# Designing a minibinder against a PIN domain protein

The target is a PIN domain-containing protein from Poribacteria bacterium.

Target sequence: MYLDTCCLNRLFDDQTQVRIRQETEAVKIILARFFTTQWKWVISTVLVNEVRKTPNKTLRAEMEILLDLADQNITVGAIETARAAHLESLGFKWLDALHIACAESGEADILLTTDDRMLRRAKRSYLQLRVRVENPYVWFQEVSEHEHTSFVRG

Starting binder: GLAAKARAIKARYGPKLQELLRRYLGKNTKLLIPLMILAAFEIRVEFDELKRQARRQFGGGRARAIVADLDRAEEPALEPHQRAINAQVRVLQ

Modelled complex:
Amino acid sequence: MYLDTCCLNRLFDDQTQVRIRQETEAVKIILARFFTTQWKWVISTVLVNEVRKTPNKTLRAEMEILLDLADQNITVGAIETARAAHLESLGFKWLDALHIACAESGEADILLTTDDRMLRRAKRSYLQLRVRVENPYVWFQEVSEHEHTSFVRG
Amino acid sequence: GLAAKARAIKARYGPKLQELLRRYLGKNTKLLIPLMILAAFEIRVEFDELKRQARRQFGGGRARAIVADLDRAEEPALEPHQRAINAQVRVLQ
């Protein structure tokens, strides 16, 4: 599973809006599950570089510690750059295309983003992608519904 | 009010930190550190919500004074988690 920069930044964002609070709660639970379950966390050098721009020193250091515990860190190379250029020709912004290319190179089943434009573009180009792109709150609600319907409660 | 809610945050998260230490200290530092960091983020989100409530409920100078009080209350609420995180990071290194 791969989370983009805006997805992780929900932890730093203003919680005034209900949507932002819902997305933040989903991101927090998902991050905890990387350490408490068998869920695989894929990150990239794109993501690390964006996190290093976080102004608050304490928040930056804590997020960098979490990133260092990820299962796989994809280094952007020629493969990812060429793939991102193709995705850009399909209408993705360059940075979003790099995130998708890294998620694909890491064999992530899903890329989570809070960027609605990226989500719409991914829906239009779904046959061209090797990773599902979804909102963290929507995806987590879907997972919770399946677990609830199939889960025996103690 | 908001001051009581701020005290309640500190009171809830102290026992949560002690439970994480009880379960994982000296047993699974790879799990303990990230869970303490995520708990610190929870505290920040709760204080951020209180500051937003203060700005919505009160005007100008009064809102700024209450937010300043909430900033001062946030530091000691976070400090036990930050100290425990730093201690465990040093153990790993």

All structures here are predicted, and every change in binding is a computer model's assessment of them, not a measurement.

## p.Ile37Trp and p.Leu38Ala

How do these two mutations in binder helix 2 compare with the starting design?

The mutant ranks far worse, so the starting design remains the incumbent, the best so far. Ile37 lay against target Glu62, Ile65 and Leu66, and Leu38 against target Leu31 and Ala32. The mutant cannot be placed reliably; tryptophan may crowd one patch while alanine underfills the other.

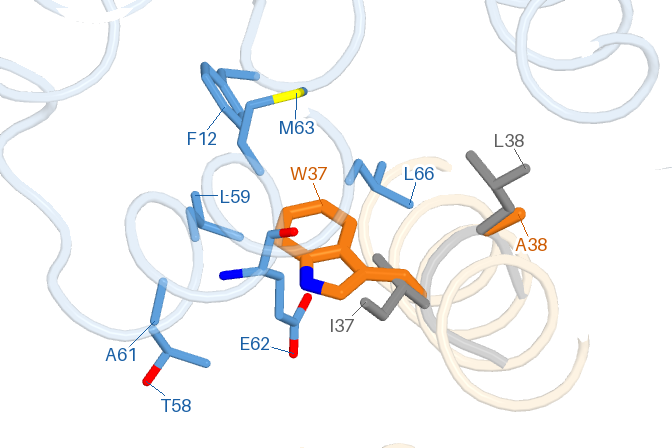
p.Ile37Trp and p.Leu38Ala overlaid on the earlier pose near target Glu62 and Leu66, with old side chains gray, new ones orange and target residues blue. Dashes in these pictures mark polar contacts in a single prediction; some don't hold up in repeat predictions, and the text doesn't count them.

## p.Glu42Lys and p.Arg44Met

What follows from reversing one charge on helix 2 and removing another?

Predicted binding is greatly reduced, and the incumbent stays. Binder Glu42 and Arg44 formed salt bridges with target Lys28 and Glu62, respectively. Neither replacement can do so, which may explain why no convincing complex emerges.

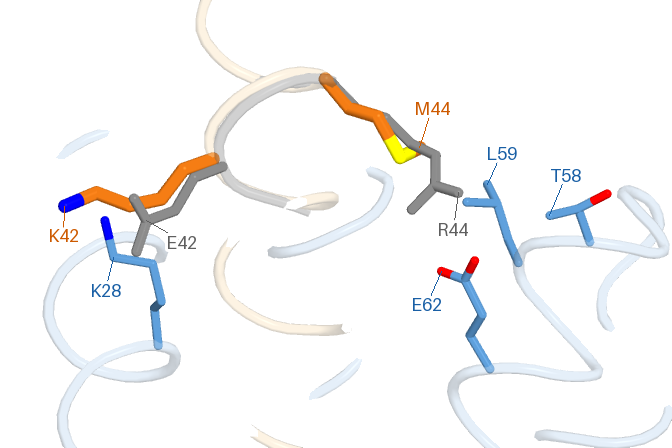
p.Glu42Lys and p.Arg44Met overlaid on the earlier pose, with target Lys28 and Glu62.

## p.Phe41Tyr and p.Arg44Met

What if p.Arg44Met is paired with p.Phe41Tyr instead?

This is a much poorer predicted binder and is dropped. Phe41 nestled among target Leu11, Phe12, Leu59 and Glu62, but the mutant's placement is uncertain. Losing Arg44, as in the previous mutant, is a plausible cause, though neither mutation is isolated.

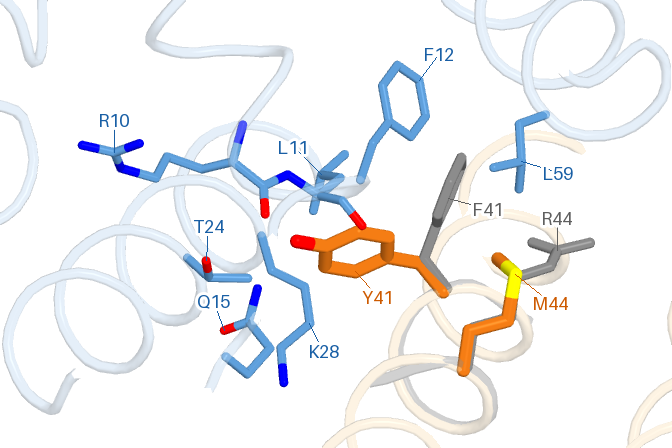
p.Phe41Tyr and p.Arg44Met overlaid on the earlier pose, with target Leu11, Phe12 and Leu59.

## p.Pro15Ala and p.Asp48Asn

How does the binder fare with alanine in helix 1 and asparagine in helix 2?

It is predicted to bind far more tightly and becomes the incumbent. Asp48 hydrogen-bonded to the backbone of target Gln15 but sat near the like-charged Asp14. Neutral Asn48 only grazes target Phe12, and binder Arg44 gains a hydrogen bond to target Thr58. Relief of repulsion probably helps. Binder position 15 makes no steady contact either way, but alanine may stabilize its helix.

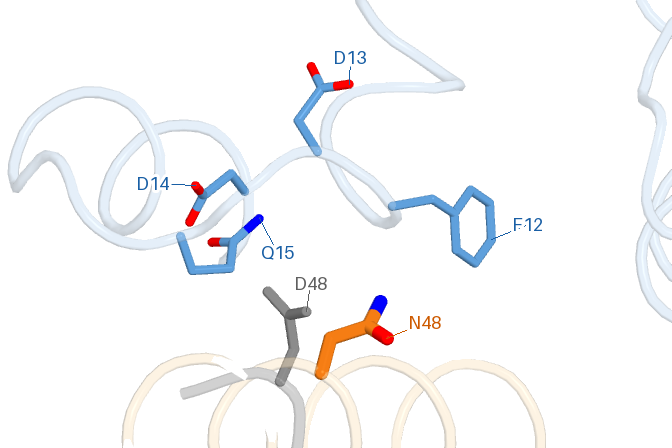
p.Asp48Asn beside target Phe12, Asp14 and Gln15.

## p.Met36Leu and p.Ala40Ser

What do these modest substitutions in helix 2 do?

Predicted binding improves, and both are carried forward. Ala40 scarcely reached target Glu62, whereas the Ser40 hydroxyl hydrogen-bonds to it. That bond is the likelier contributor, since neither residue at binder position 36 holds a steady contact.

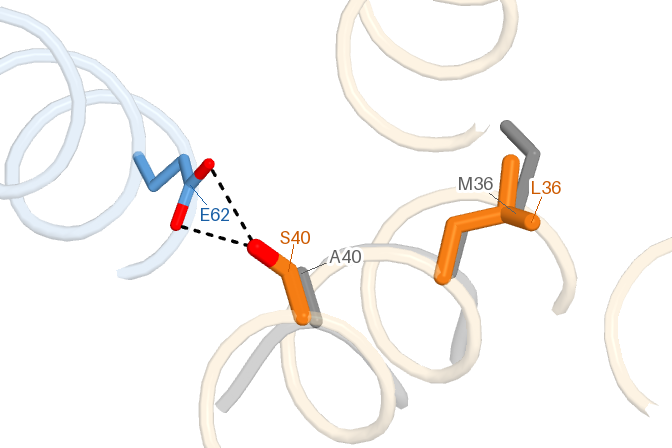
p.Ala40Ser and p.Met36Leu, with target Glu62.

## p.Leu38Ser and p.Ile85Ala

What happens when side chains shrink in helices 2 and 3?

The mutant ranks far worse and is discarded. Binder Ile85 only brushed target Glu62 and Ile65, but Leu38 covered target Leu31 and Ala32. No dependable pose is found, and small, polar serine seems a poor cover for that nonpolar patch.

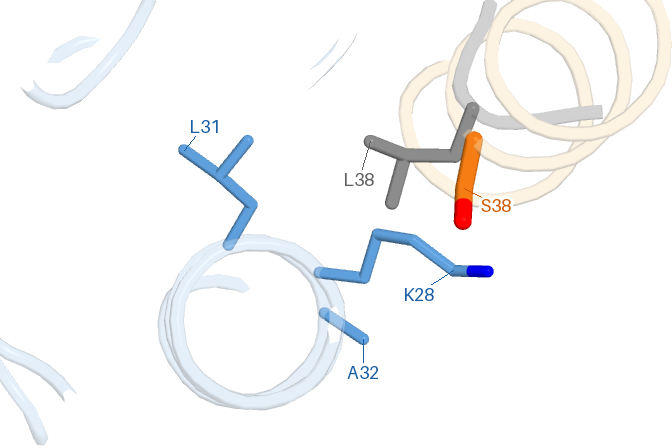
p.Leu38Ser near target Lys28, Leu31 and Ala32.

## p.Arg52Leu and p.Gln82Tyr

How do leucine in helix 2 and tyrosine in helix 3 compare with the incumbent's residues?

They give a poorer predicted binder and are not kept. Arg52 made a salt bridge with target Asp14 and a hydrogen bond to the Asp13 backbone; leucine merely rests against Asp14 and Thr16. Tyr82 still touches target Thr58 but lacks glutamine's hydrogen bond to it. Either polar loss could matter.

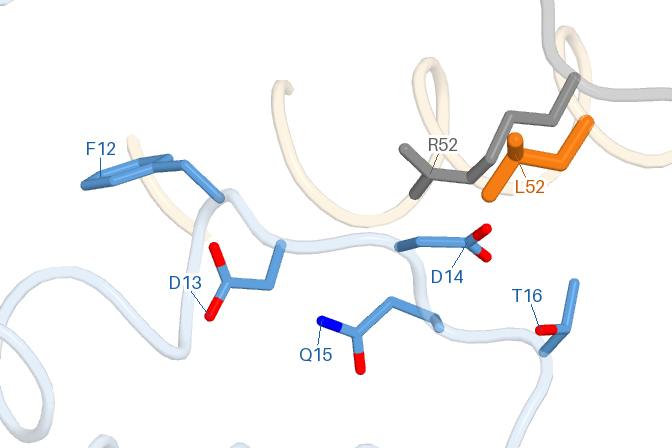
p.Arg52Leu beside target Asp13, Asp14 and Thr16.

## p.Ile37Met and p.Glu49His

What is the effect of methionine and histidine at these helix 2 positions?

Binding is predicted to be much weaker, so the incumbent stands. Met37 keeps target Ile65 and Leu66 but loses Glu62. His49, which just reaches target Thr16, removes a repulsion with Asp14 but gives up a hydrogen bond to the Gln15 backbone. Binder Arg52 also loses its bond to target Asp13. Together, these losses apparently outweigh the relief.

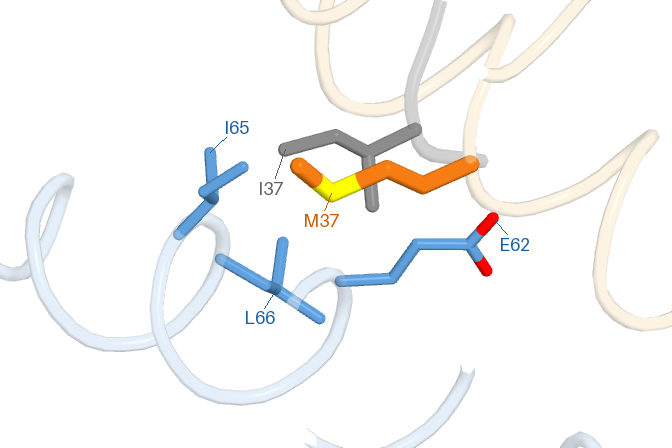
p.Ile37Met with target Glu62, Ile65 and Leu66.

## p.Val45Tyr and p.Asn48Trp

What comes of adding two aromatic rings to helix 2?

The mutant ranks far below the incumbent and is set aside. Val45 touched target Leu11, while Tyr45 meets Asp14 and Gln15. Trp48 leans on target Asp14, where Asn48 had grazed Phe12. Bulk against this polar loop may shift the helix, since binder Leu38 also leaves target Leu31 and Ala32.

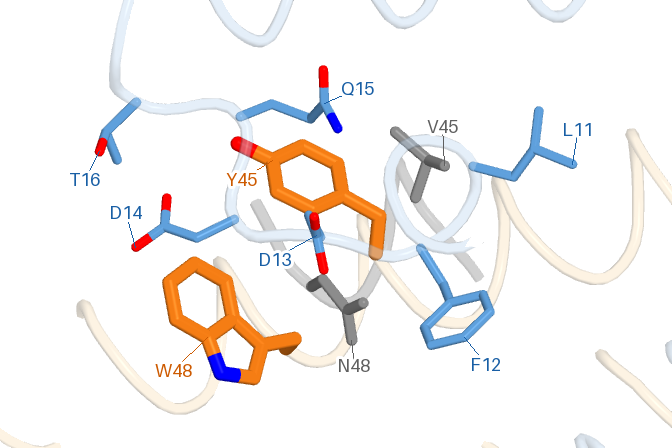
p.Val45Tyr and p.Asn48Trp along target Leu11 to Thr16.

## p.Pro34Arg

How does arginine do in place of this proline early in helix 2?

Predicted binding is reduced, and proline stays. Arg34 retains proline's contacts with target Phe35 and Leu69 and adds a hydrogen bond to the Leu69 backbone, but binder Leu38 slips off target Leu31. A long, charged side chain may fit this hydrophobic patch poorly despite the extra bond.

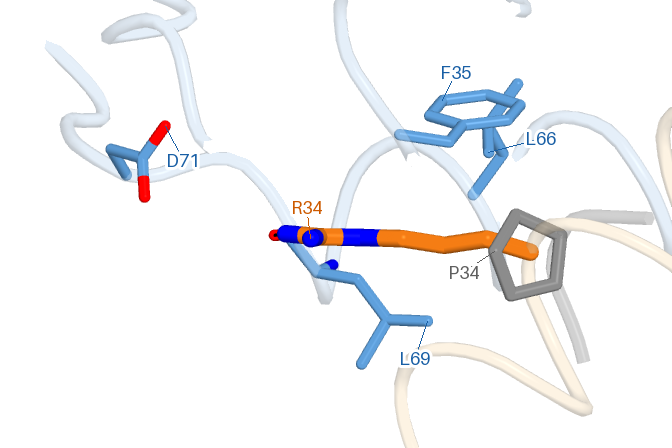
p.Pro34Arg near target Phe35 and Leu69.

## p.Arg52Ile

What does isoleucine at binder position 52 do on its own?

The mutant is predicted to bind more weakly and is not retained. Like leucine, it touches target Asp14 and Thr16 without arginine's salt bridge or hydrogen bond. Binder Asn48 picks up a bond to the target's Asp13 backbone, yet this acidic loop seems to prefer a positive partner.

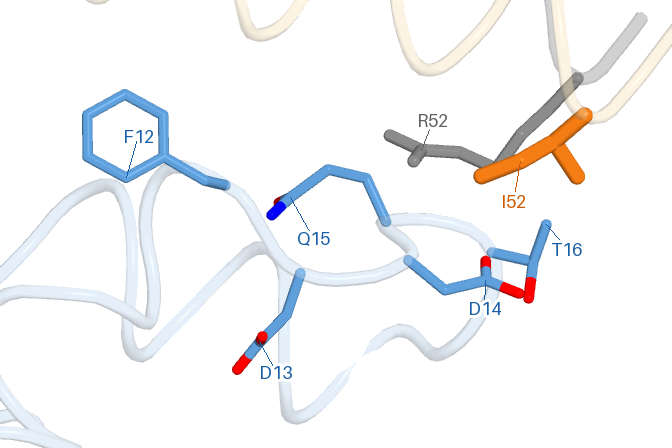
p.Arg52Ile beside target Asp13, Asp14 and Thr16.

## p.Ile37Val and p.Gln82Asp

What results from a shorter side chain in helix 2 and an acid in helix 3?

The result is a far poorer predicted binder, leaving the incumbent in place. Val37 still meets target Glu62 and Leu66 but no longer Ile65. Asp82 trades glutamine's hydrogen bond to target Thr58 for a position near the negative Glu62. Thinner packing and repulsion may both contribute.

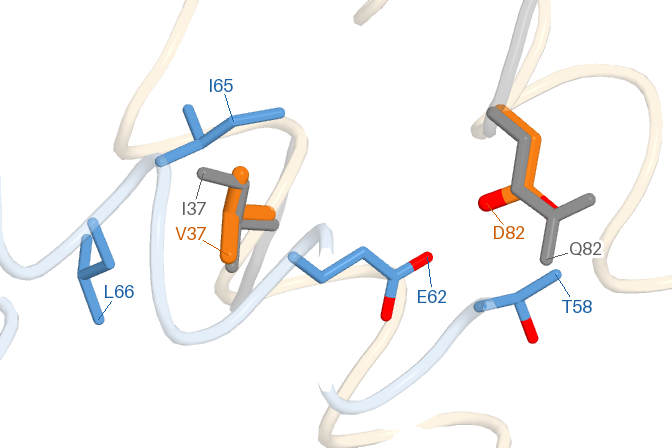
p.Ile37Val and p.Gln82Asp with target Thr58, Glu62, Ile65 and Leu66.

## p.Pro34Thr

How does threonine do at binder position 34?

It ranks better, giving a new incumbent. Proline touched target Phe35 and Leu69; threonine sits among Leu31, Phe35 and Leu66. Target Phe35 also gains a backbone hydrogen bond from binder Asn28 and contact with binder Lys30, although binder Leu38 leaves target Leu31 and Ala32. Compact threonine may let this end of the helix settle in a way arginine does not.

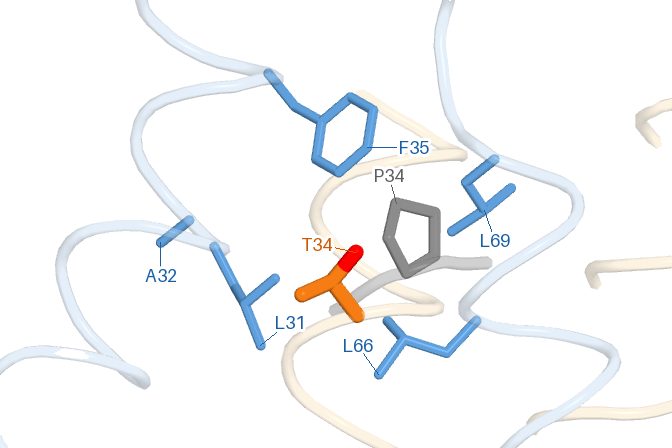
p.Pro34Thr among target Leu31, Phe35 and Leu66.

## p.Leu31Ile and p.Glu42Asp

What do two conservative swaps in helix 2 bring?

Predicted binding is essentially unchanged, and neither is adopted. Binder Ile31 touches target Ala32 and Thr36 as leucine did. Asp42 loses glutamate's packing against target Lys28 but keeps the salt bridge, suggesting that charge matters more than length here.

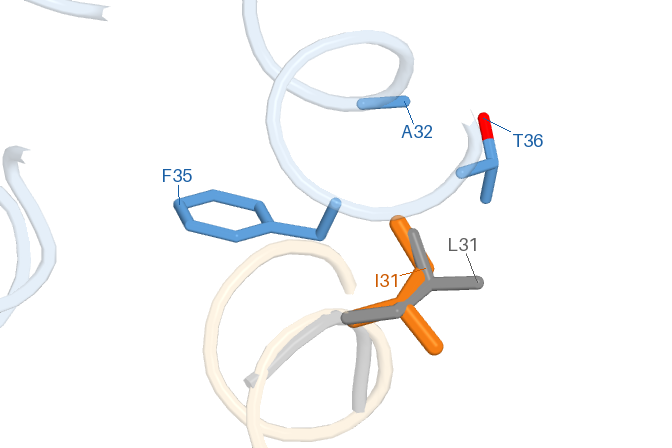
p.Leu31Ile near target Ala32 and Thr36.

## p.Ile37Arg and p.Leu38Tyr

How does helix 2 respond to arginine and tyrosine side by side?

Predicted binding drops sharply, and the incumbent holds. Ile37 lay against target Glu62, Ile65 and Leu66, and Leu38 now against target Leu11 and Lys28. With both replaced, no trustworthy pose is found, perhaps because these sites cannot accommodate larger, more polar groups.

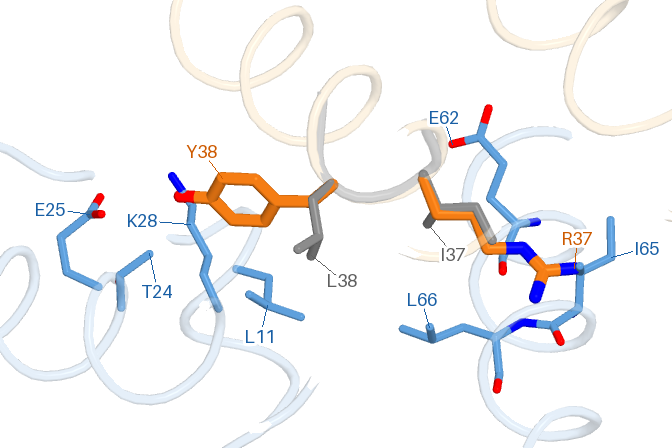
p.Ile37Arg and p.Leu38Tyr overlaid on the earlier pose, with target Leu11, Lys28, Glu62, Ile65 and Leu66.

## p.Phe41Tyr and p.Val89Phe

What happens when p.Phe41Tyr comes with a phenylalanine in helix 3?

The mutant ranks about level with the incumbent, which is kept. Tyr41 preserves the ring's contacts with target Leu11, Phe12, Leu59, Glu62 and Met63, adding backbone hydrogen bonds to Leu59 and Met63. Phe89 keeps valine's contact with target Ile65 and also reaches Asp68. The contacts do not explain the lack of gain. Tyrosine's tolerance here points toward p.Arg44Met as the earlier problem, though the background has changed.

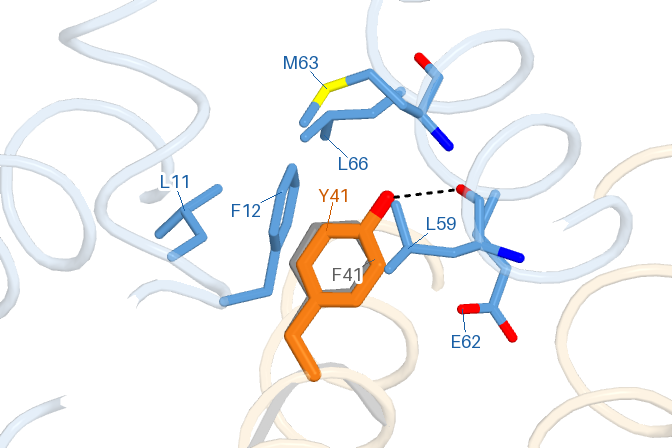
p.Phe41Tyr among target Leu11, Phe12, Leu59 and Met63.

## p.Asn86Met

What does methionine do at this helix 3 position?

It leaves predicted binding about the same and is not carried forward. Both side chains only skim target Ile65, so the position seems peripheral.

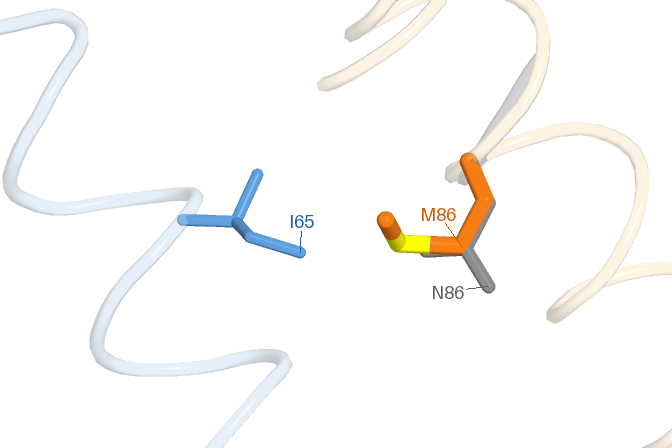
p.Asn86Met near target Ile65.

## The resulting design

The best design carries p.Pro15Ala, p.Pro34Thr, p.Met36Leu, p.Ala40Ser and p.Asp48Asn. It ranks far better than the start, and its interface is predicted with confidence.

Final binder: GLAAKARAIKARYGAKLQELLRRYLGKNTKLLITLLILASFEIRVEFNELKRQARRQFGGGRARAIVADLDRAEEPALEPHQRAINAQVRVLQ

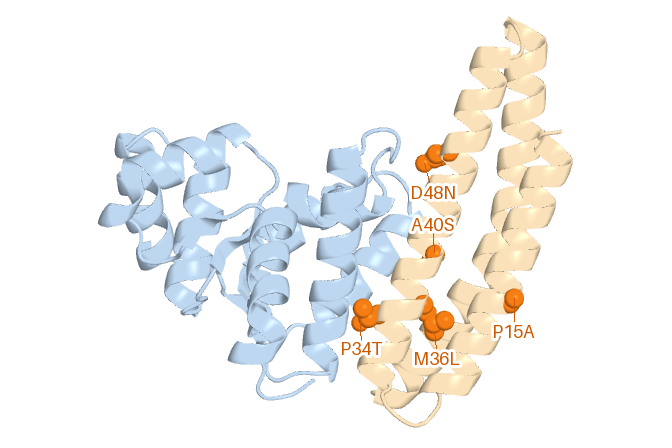
The whole complex, with the target pale blue, the binder pale orange and side chains that differ from the start as orange spheres.

## What this target wants

The predictions favor a hydrophobic strip along binder helix 2: isoleucine at 37 against target Ile65 and Leu66, leucine at 38 against target Leu11 and Lys28, and an aromatic ring at 41 among target Leu11, Phe12, Leu59 and Met63. Compact threonine suits binder position 34, beside target Phe35.

Around that strip, they favor complementary polar groups on the binder: an acid at 42 for target Lys28, serine at 40 and arginine at 44 for target Glu62, and arginine at 52 with a neutral residue at 48 near target Asp14.

They disfavor resizing binder positions 37 and 38, bulky rings at 45 and 48, arginine at 34, aliphatic residues at 52 and acids near the target's acids. Most of these preferences rest on paired mutations, so those at 34 and 52, each tested alone, are the most direct.